Target: YbaB/EbfC family nucleoid-associated protein from Asanoa; the sequence may be a single domain of it.

Target sequence: MHDFIERFLETSEQHYRSDVGPERLRAAAVEFQAGLQELMNRTVTATDASGYVEATVSLGGKLVRTYVSPHALRDLTAVDLAAVCVEAIAAARASAAETFQASVGDFPSRFADLDPADLIRRSKV

Starting binder, a 91-residue minibinder: MSERERARRILERALRRVRDRDSELYRAIERMIRSIDEGRPLSVGPFTFPPEQPKRVLVLAELIERAVDEGITLEDIYITLIYLEEALRAA

Backbone model:
Amino acid sequence: MHDFIERFLETSEQHYRSDVGPERLRAAAVEFQAGLQELMNRTVTATDASGYVEATVSLGGKLVRTYVSPHALRDLTAVDLAAVCVEAIAAARASAAETFQASVGDFPSRFADLDPADLIRRSKV
Amino acid sequence: MSERERARRILERALRRVRDRDSELYRAIERMIRSIDEGRPLSVGPFTFPPEQPKRVLVLAELIERAVDEGITLEDIYITLIYLEEALRAA
């Protein structure tokens, strides 16, 4: 679990016990949002099964770029080229979801009323 | 059958399967079909494809058909097209 997550959990516990005031909790929430946004901006990369197309996506699932091999342009029909593009994007998004889950650990279940889409919205400002 | 005619048929098939006729995707497909029928350059978001590049139009049509059912967005298609053009220039 990342440092910014642990720090937020610690400050939240301290606030619950009345060891810190709401200003400290507000500052910790700001740091948590910044850390979550930085995590969501990290990228992963995957390819189609044959390696013709490489897709790079953020951990939030946004497609950042693709790379298409010149071999794909010579070797593939339009149908097959479209298929390997979609395959690469899907593989990259699956890898991003796995990496995000590994990075946050059990944080979502410990705050069961949190919504991953809501966390992403809160990181936009 | 030419690549432009094949692309048109793919786009028309995709259009019939789009459930939300008020969607950006539906309107984008309609515009693409009209551009093909009128022999005009095809505009896809910020990009314009002249009529002499029919393979790119065919790849676009195939991507859009997959997007209708598979959760690929118009933004995903635009980003893919940017980098497909880069690969063509590098070749």
């Amino acid at each position: 679990m990342h440092d910014f997550i642990e720090r937020f959990l610690e400050t939240s516990e301290q606030h619950y016990r009345s060891d810190v005031g709401p200003e400290r909790l507000r500052a910790a929430a700001v740091e948590f949002q910044a850390g979550l946004q930085e995590l969501m901006n990290r990228t992963v990369t995957a390819t189609d099964a044959s390696g013709y197309v490489e897709a790079t996506v953020s951990l939030g699932g946004k497609l950042v770029r693709t790379y298409v091999s010149p071999h794909a342009l010579r070797d593939l029909t339009a149908v097959d080229l479209a298929a390997v593009c979609v395959e690469a994007i899907a593989a990259a998004r699956a890898s991003a979801a796995e990496t995000f889950q590994a990075s946050v650990g059990d944080f979502p279940s410990r705050f069961a009323d949190l919504d991953p889409a809501d966390l992403i919205r809160r990181s936009k400002v | 059958m030419s690549e432009r005619e094949r692309a048109r048929r793919i786009l028309e098939r995709a259009l019939r399967r789009v459930r939300d006729r008020d969607s950006e995707l539906y309107r984008a497909i309609e515009r693409m079909i009209r551009s093909i029928d009128e022999g005009r350059p095809l505009s896809v978001g910020p990009f314009t494809f002249p009529p002499e590049q029919p393979k790119r139009v065919l790849v676009l049509a195939e991507l859009i058909e997959r997007a209708v059912d598979e959760g690929i967005t118009l933004e995903d298609i635009y980003i893919t097209l940017i980098y497909l053009e880069e690969a063509l220039r590098a070749a």

All structures and outcomes here were computed, not measured: each change in binding reflects how a structure prediction model rated that variant's interface.

The first mutant carried two mutations on the binder's third helix, K55R and E62G. In the starting design, K55 hydrogen-bonded to the backbone of the target's L73, and E62 lay against the target's A78 and V79. What happened to predicted binding with K55R and E62G together was that it went up, plainly though not dramatically, and the pair was carried forward as the new incumbent. In the model, R55 hydrogen-bonded to the backbone of both L73 and L76, while G62 had only a marginal contact with A82. A few contacts elsewhere were lost: V59 with L81, R66 with A82, and D76 with L63. Arginine's larger polar head may have helped it to serve two backbone positions, but the mutations came together, so neither can be given the credit.

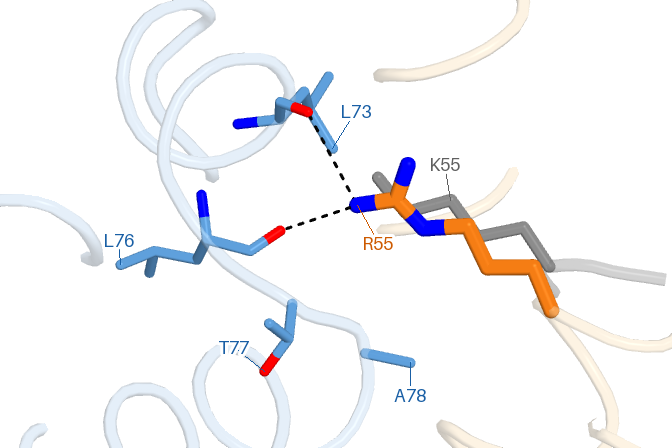
Close-up of K55R, with the old side chain in gray, the new one in orange and the target's L73, L76, T77 and A78 in blue. The close-ups each come from a single predicted structure, whose polar contacts are dashed; a bond that most other predictions lack is treated as absent in the text.

The next mutant changed one loop residue of the binder, I72E. In the incumbent, I72 sat against V86 and I89 on a target helix. The I72E variant was scored against the incumbent, and its predicted binding was judged far worse, so the mutation was dropped. The model no longer settled on a placement it could trust, which leaves no new contacts to read. The likely reason is charge: glutamate is a poor replacement for a greasy side chain facing valine and isoleucine.

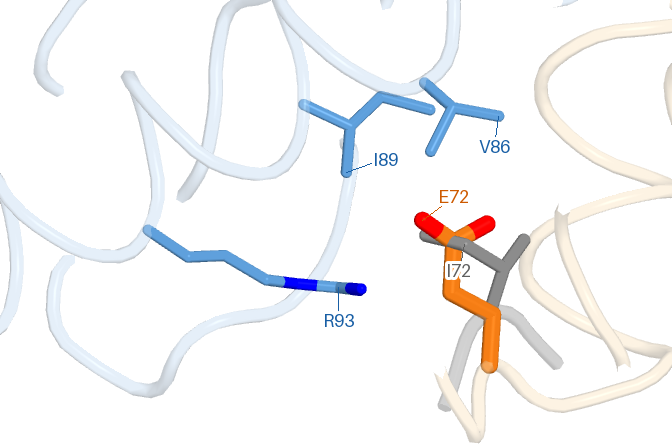
Close-up of I72E, laid onto the earlier design's pose, with the target's V86, I89 and R93.

Two mutations came next, L63F on the third helix and Y83H on the fourth. L63 had packed against the target's A82, and Y83 against R65 and T66 on a target strand. What L63F and Y83H did to predicted binding was weaken it, by a large margin, and the incumbent stayed. The contacts alone would not have suggested this. F63 reached C85, V86 and I89, H83 kept T66 but lost R65, and V59, D76 and T80 each gained a neighbor. One possible reading is that phenylalanine was too bulky for the space leucine had filled, but this mutant cannot separate its effect from that of histidine.

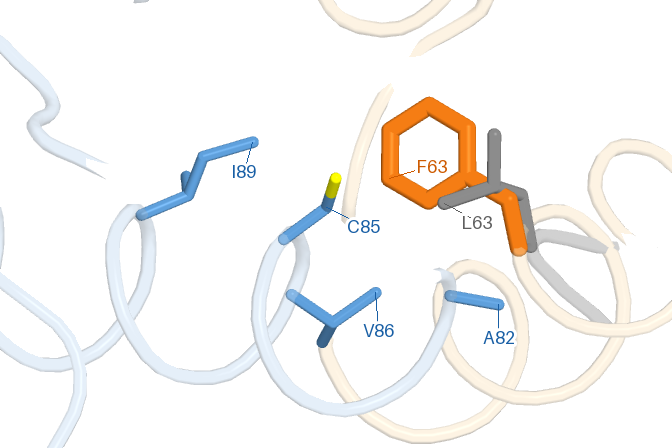
Close-up of L63F from the double mutant, with the target's A82, C85, V86 and I89.

The following mutant was R66Q. R66, on the third helix, lay against A83 and V86 of the target. What happened to predicted binding with R66Q was that it stayed put, and the incumbent was kept. Q66 held on to V86 and let go of A83, while D76 picked up a contact with L63. Neither target residue is charged, so it makes sense that arginine's positive charge was not needed here.

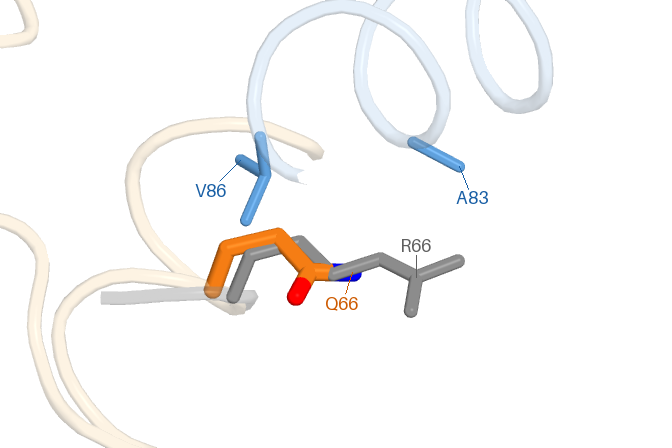
Close-up of R66Q, with the target's A83 and V86.

L63F was then made by itself, with Y83 left in place. As before, the leucine being replaced packed on the target's A82. The L63F variant was scored against the incumbent, and its predicted binding was judged far worse. The mutation was discarded. This time the model had no trustworthy placement at all. Phenylalanine was therefore enough to cause a large predicted loss without histidine's help, which fits the idea that its extra bulk was poorly tolerated. What Y83H contributed earlier remains unknown.

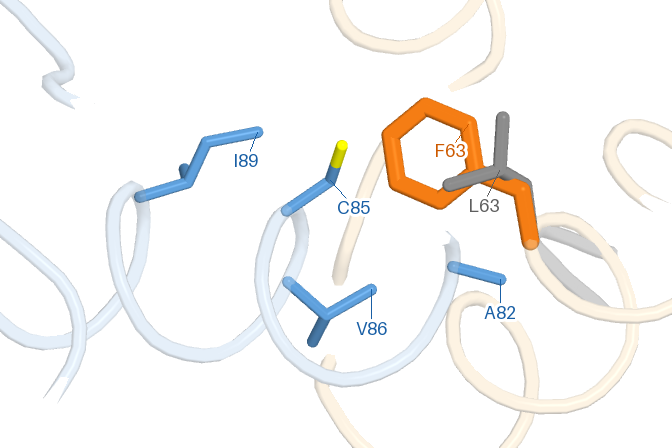
Close-up of L63F as a single mutation, with the target's A82, C85, V86 and I89.

Another double mutant combined R66L on the third helix with I79M on the fourth. R66 touched A83 and V86, and I79 packed against L63 in a target loop. What R66L and I79M did to predicted binding was weaken it severely, and neither was kept. The model found no dependable pose, so the contacts do not explain the failure. Both new side chains are hydrophobic, so a simple loss of greasy character is not the answer, and the pair does not show which mutation did the harm.

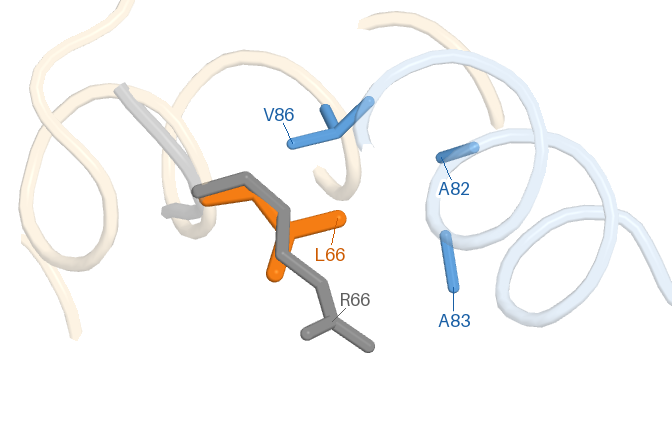
Close-up of R66L from the double mutant, with the target's A82, A83 and V86.

I79 was mutated again, this time alone, as I79Q. Its contact in the incumbent was still the target's L63. What happened to predicted binding with I79Q was that it went down, and far down, so the isoleucine stayed. Once more the binder had no reliable placement. Glutamine's polar end probably suited the leucine poorly. That would explain this mutant, though not the preceding one, where methionine was also greasy but arrived with a second mutation.

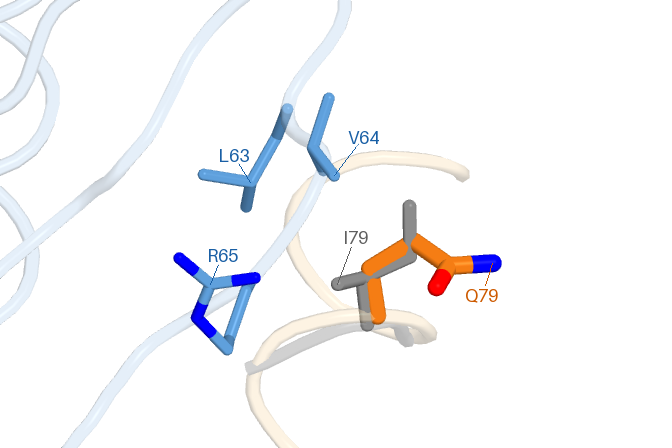
Close-up of I79Q, with the target's L63, V64 and R65.

The next mutation was D76I, near the start of the fourth helix. D76 formed a salt bridge with R93 on the target. The D76I variant was scored against the incumbent, and its predicted binding was judged far worse; the aspartate was retained. The model offered no placement worth trusting. Isoleucine carries no charge and cannot pair with R93, so loss of the salt bridge is the probable cause.

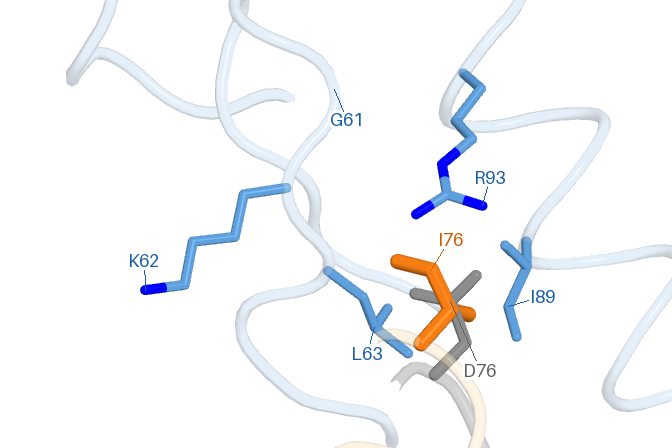
Close-up of D76I, laid onto the earlier design's pose, with the target's G61, K62, L63, I89 and R93.

L88W came next, near the binder's C-terminal end. L88, on the fourth helix, packed against the target's L73. What L88W did to predicted binding was strengthen it, by a large margin, and the mutant became the new incumbent, with W88 joining R55 and G62. W88 still rested on L73. Around it, V59 regained L81 and A87 made contact with V68, while R55 kept its hydrogen bond to the backbone of L76 but lost the one to L73. Tryptophan's larger aromatic surface probably covered L73 better than leucine had.

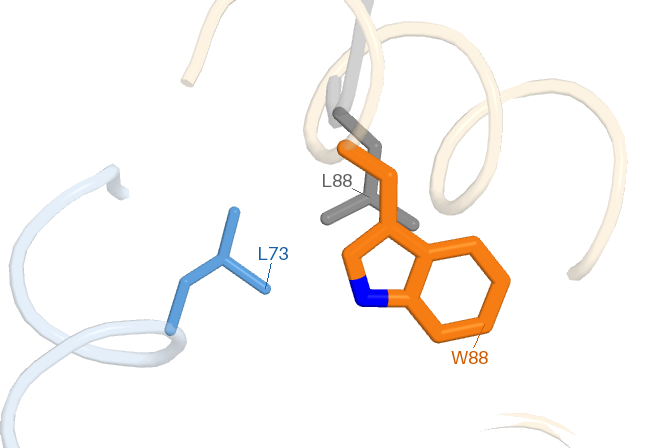
Close-up of L88W, with the target's L73.

On this new background, V59N was tested. V59, on the third helix, packed against A78 and L81 of the target. What happened to predicted binding with V59N was that it went down, plainly but without collapsing, and the valine was kept. N59 still touched both residues and even added a hydrogen bond to the backbone of A78. That bond apparently did not repay the cost of placing a polar group among greasy neighbors.

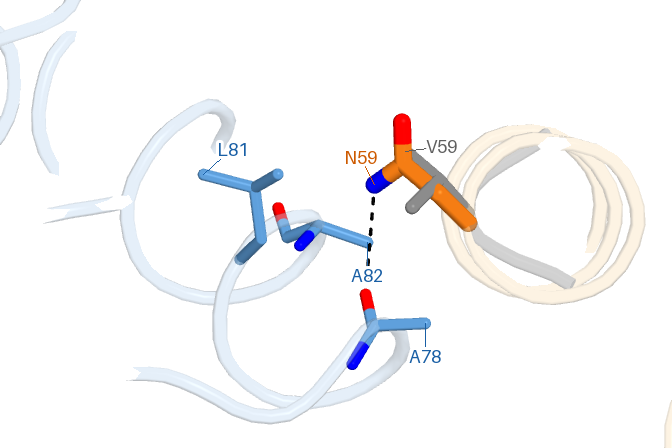
Close-up of V59N, with the target's A78, L81 and A82.

The next mutant paired L42I, on the binder's short strand, with E70R, at the far end of the third helix. L42 had no lasting contact with the target, and E70 only grazed V86. The L42I and E70R variant was scored against the incumbent, and its predicted binding was judged equivalent, so nothing was carried forward. Neither new side chain had a steady target contact, and V59 lost L81. With so little touching the target at either position, a flat result is unsurprising.

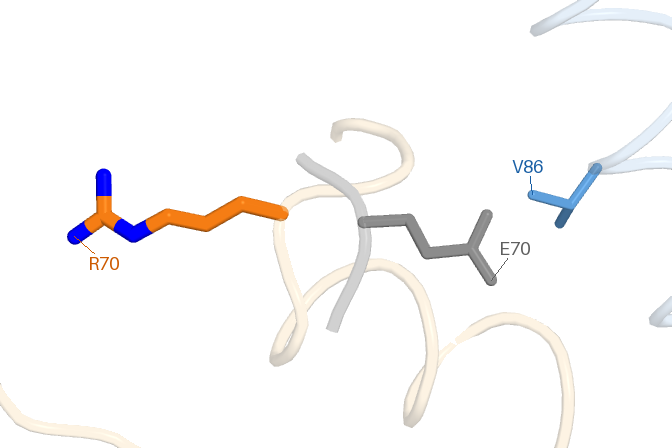
Close-up of E70R from the double mutant, with the target's V86.

E70R was then made without L42I. E70 again had just its marginal contact with V86. What E70R did to predicted binding was leave it as it was, and the incumbent stood. R70 grazed V86 much as the glutamate had. Reversing the charge made no visible difference, probably because the position sits at the margin of the interface.

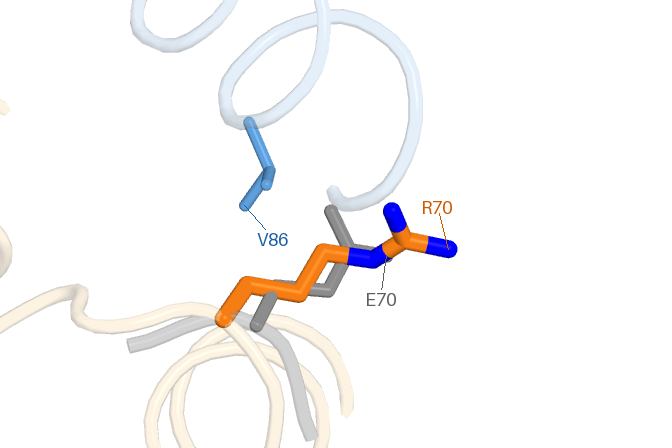
Close-up of E70R as a single mutation, with the target's V86.

Two mutations that trimmed side chains followed: I10V on the first helix and L63V on the third. I10 had a slight contact with V79 of the target, and L63 packed on A82. What happened to predicted binding with I10V and L63V was that it went down, a clear loss but not a collapse, and both were dropped. V10 lost its slight contact and V63 kept A82. Nearby, L58 let go of V79 and D76 gained L63. Smaller side chains may have filled the interface less well, though the pair does not show which one mattered.

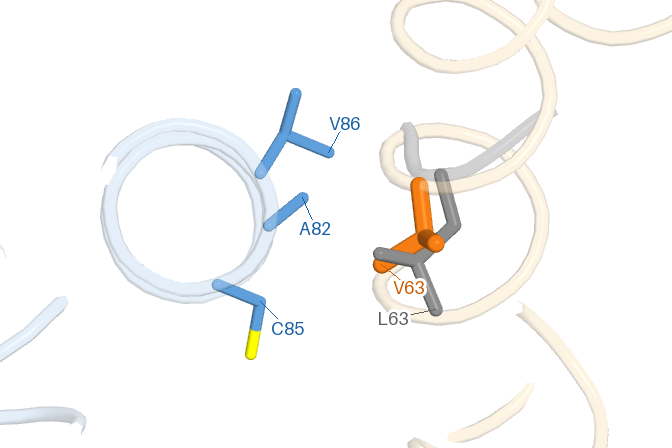
Close-up of L63V from the double mutant, with the target's A82, C85 and V86.

R66Q was revisited, now beside W88. R66 still lay on A83 and V86. The R66Q variant was scored against the incumbent, and its predicted binding was judged equivalent, so the arginine remained. As before, Q66 kept V86 and gave up A83. The repeat supports the earlier inference that a positive charge is not required at this spot.

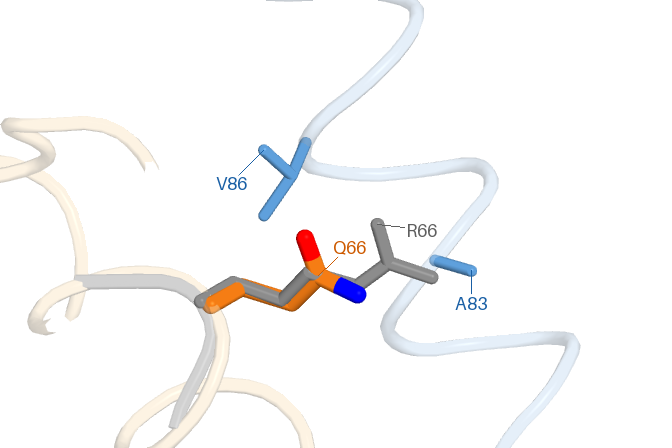
Close-up of R66Q on the newer background, with the target's A83 and V86.

D76I was also repeated on the newer background, where D76 still held its salt bridge to R93. What D76I did to predicted binding was weaken it, again by a large margin, and the aspartate stayed. Here the model did give a pose, but a shifted one: I76 packed on I89, and I72 lost V86. The new greasy contact evidently did not make up for the missing charge pair.

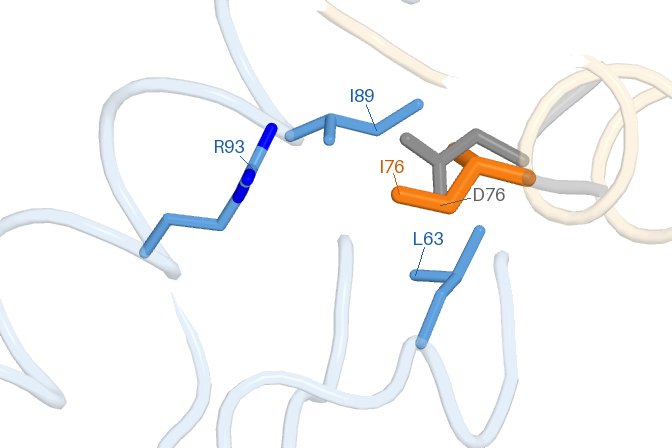
Close-up of D76I on the newer background, with the target's L63, I89 and R93.

S43E changed a residue on the binder's short strand. S43 had no steady contact with the target. What happened to predicted binding with S43E was that it stayed put, and the serine was kept. E43 found no steady contact either, which is the simplest explanation for the lack of effect.

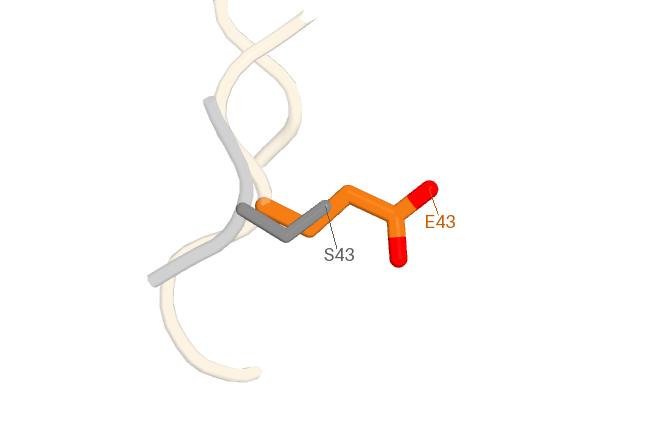
Close-up of S43E, where no target residue is close enough to be drawn.

The best design overall was therefore the L88W mutant, which differs from the start by K55R, E62G and L88W and was predicted to bind far better than it.

Final binder: MSERERARRILERALRRVRDRDSELYRAIERMIRSIDEGRPLSVGPFTFPPEQPRRVLVLAGLIERAVDEGITLEDIYITLIYLEEAWRAA

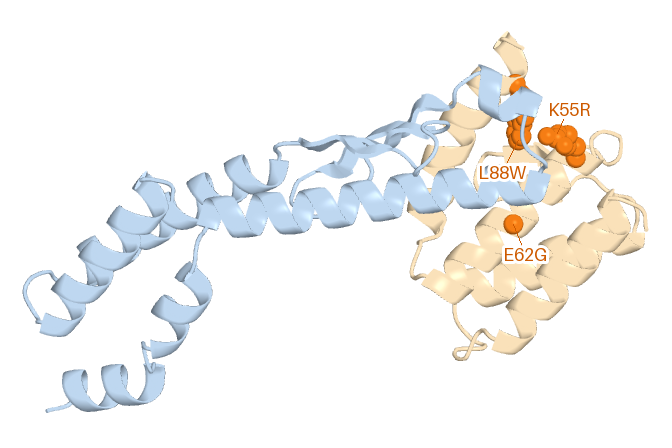
The whole final complex, with the target in pale blue, the binder in pale orange and the side chains that differ from the start as orange spheres.

What this target seems to want, as far as the predictions go, is a mostly greasy surface from the binder's third and fourth helices, anchored by a few well-placed polar contacts. On the third helix, L58, V59 and L63 cover the target's A78, V79, L81 and A82. The predictions favor a hydrophobic side chain at 59, since asparagine lost ground despite its hydrogen bond. At 63 they favor leucine: phenylalanine failed even alone, and valine fell short in a pair that leaves its own share uncertain.

I72 should stay greasy against V86 and I89, where a negative charge was predicted to be ruinous. I79, against L63, should not become glutamine; methionine remains unresolved because it was tried only with R66L. D76 should keep its negative charge opposite R93, as isoleucine failed on both backgrounds. At 88, a broad aromatic side chain over L73 brought the clearest predicted gain of any single mutation.

Arginine at 55, bonded to the backbone of L76, and glycine at 62 belong to the best design, but their separate merits were never tested. Position 66 accepted glutamine as readily as arginine, while leucine there is unproven. Mutations at 43 and 70 changed little, so the predictions favor spending effort on the central contacts and not on this margin.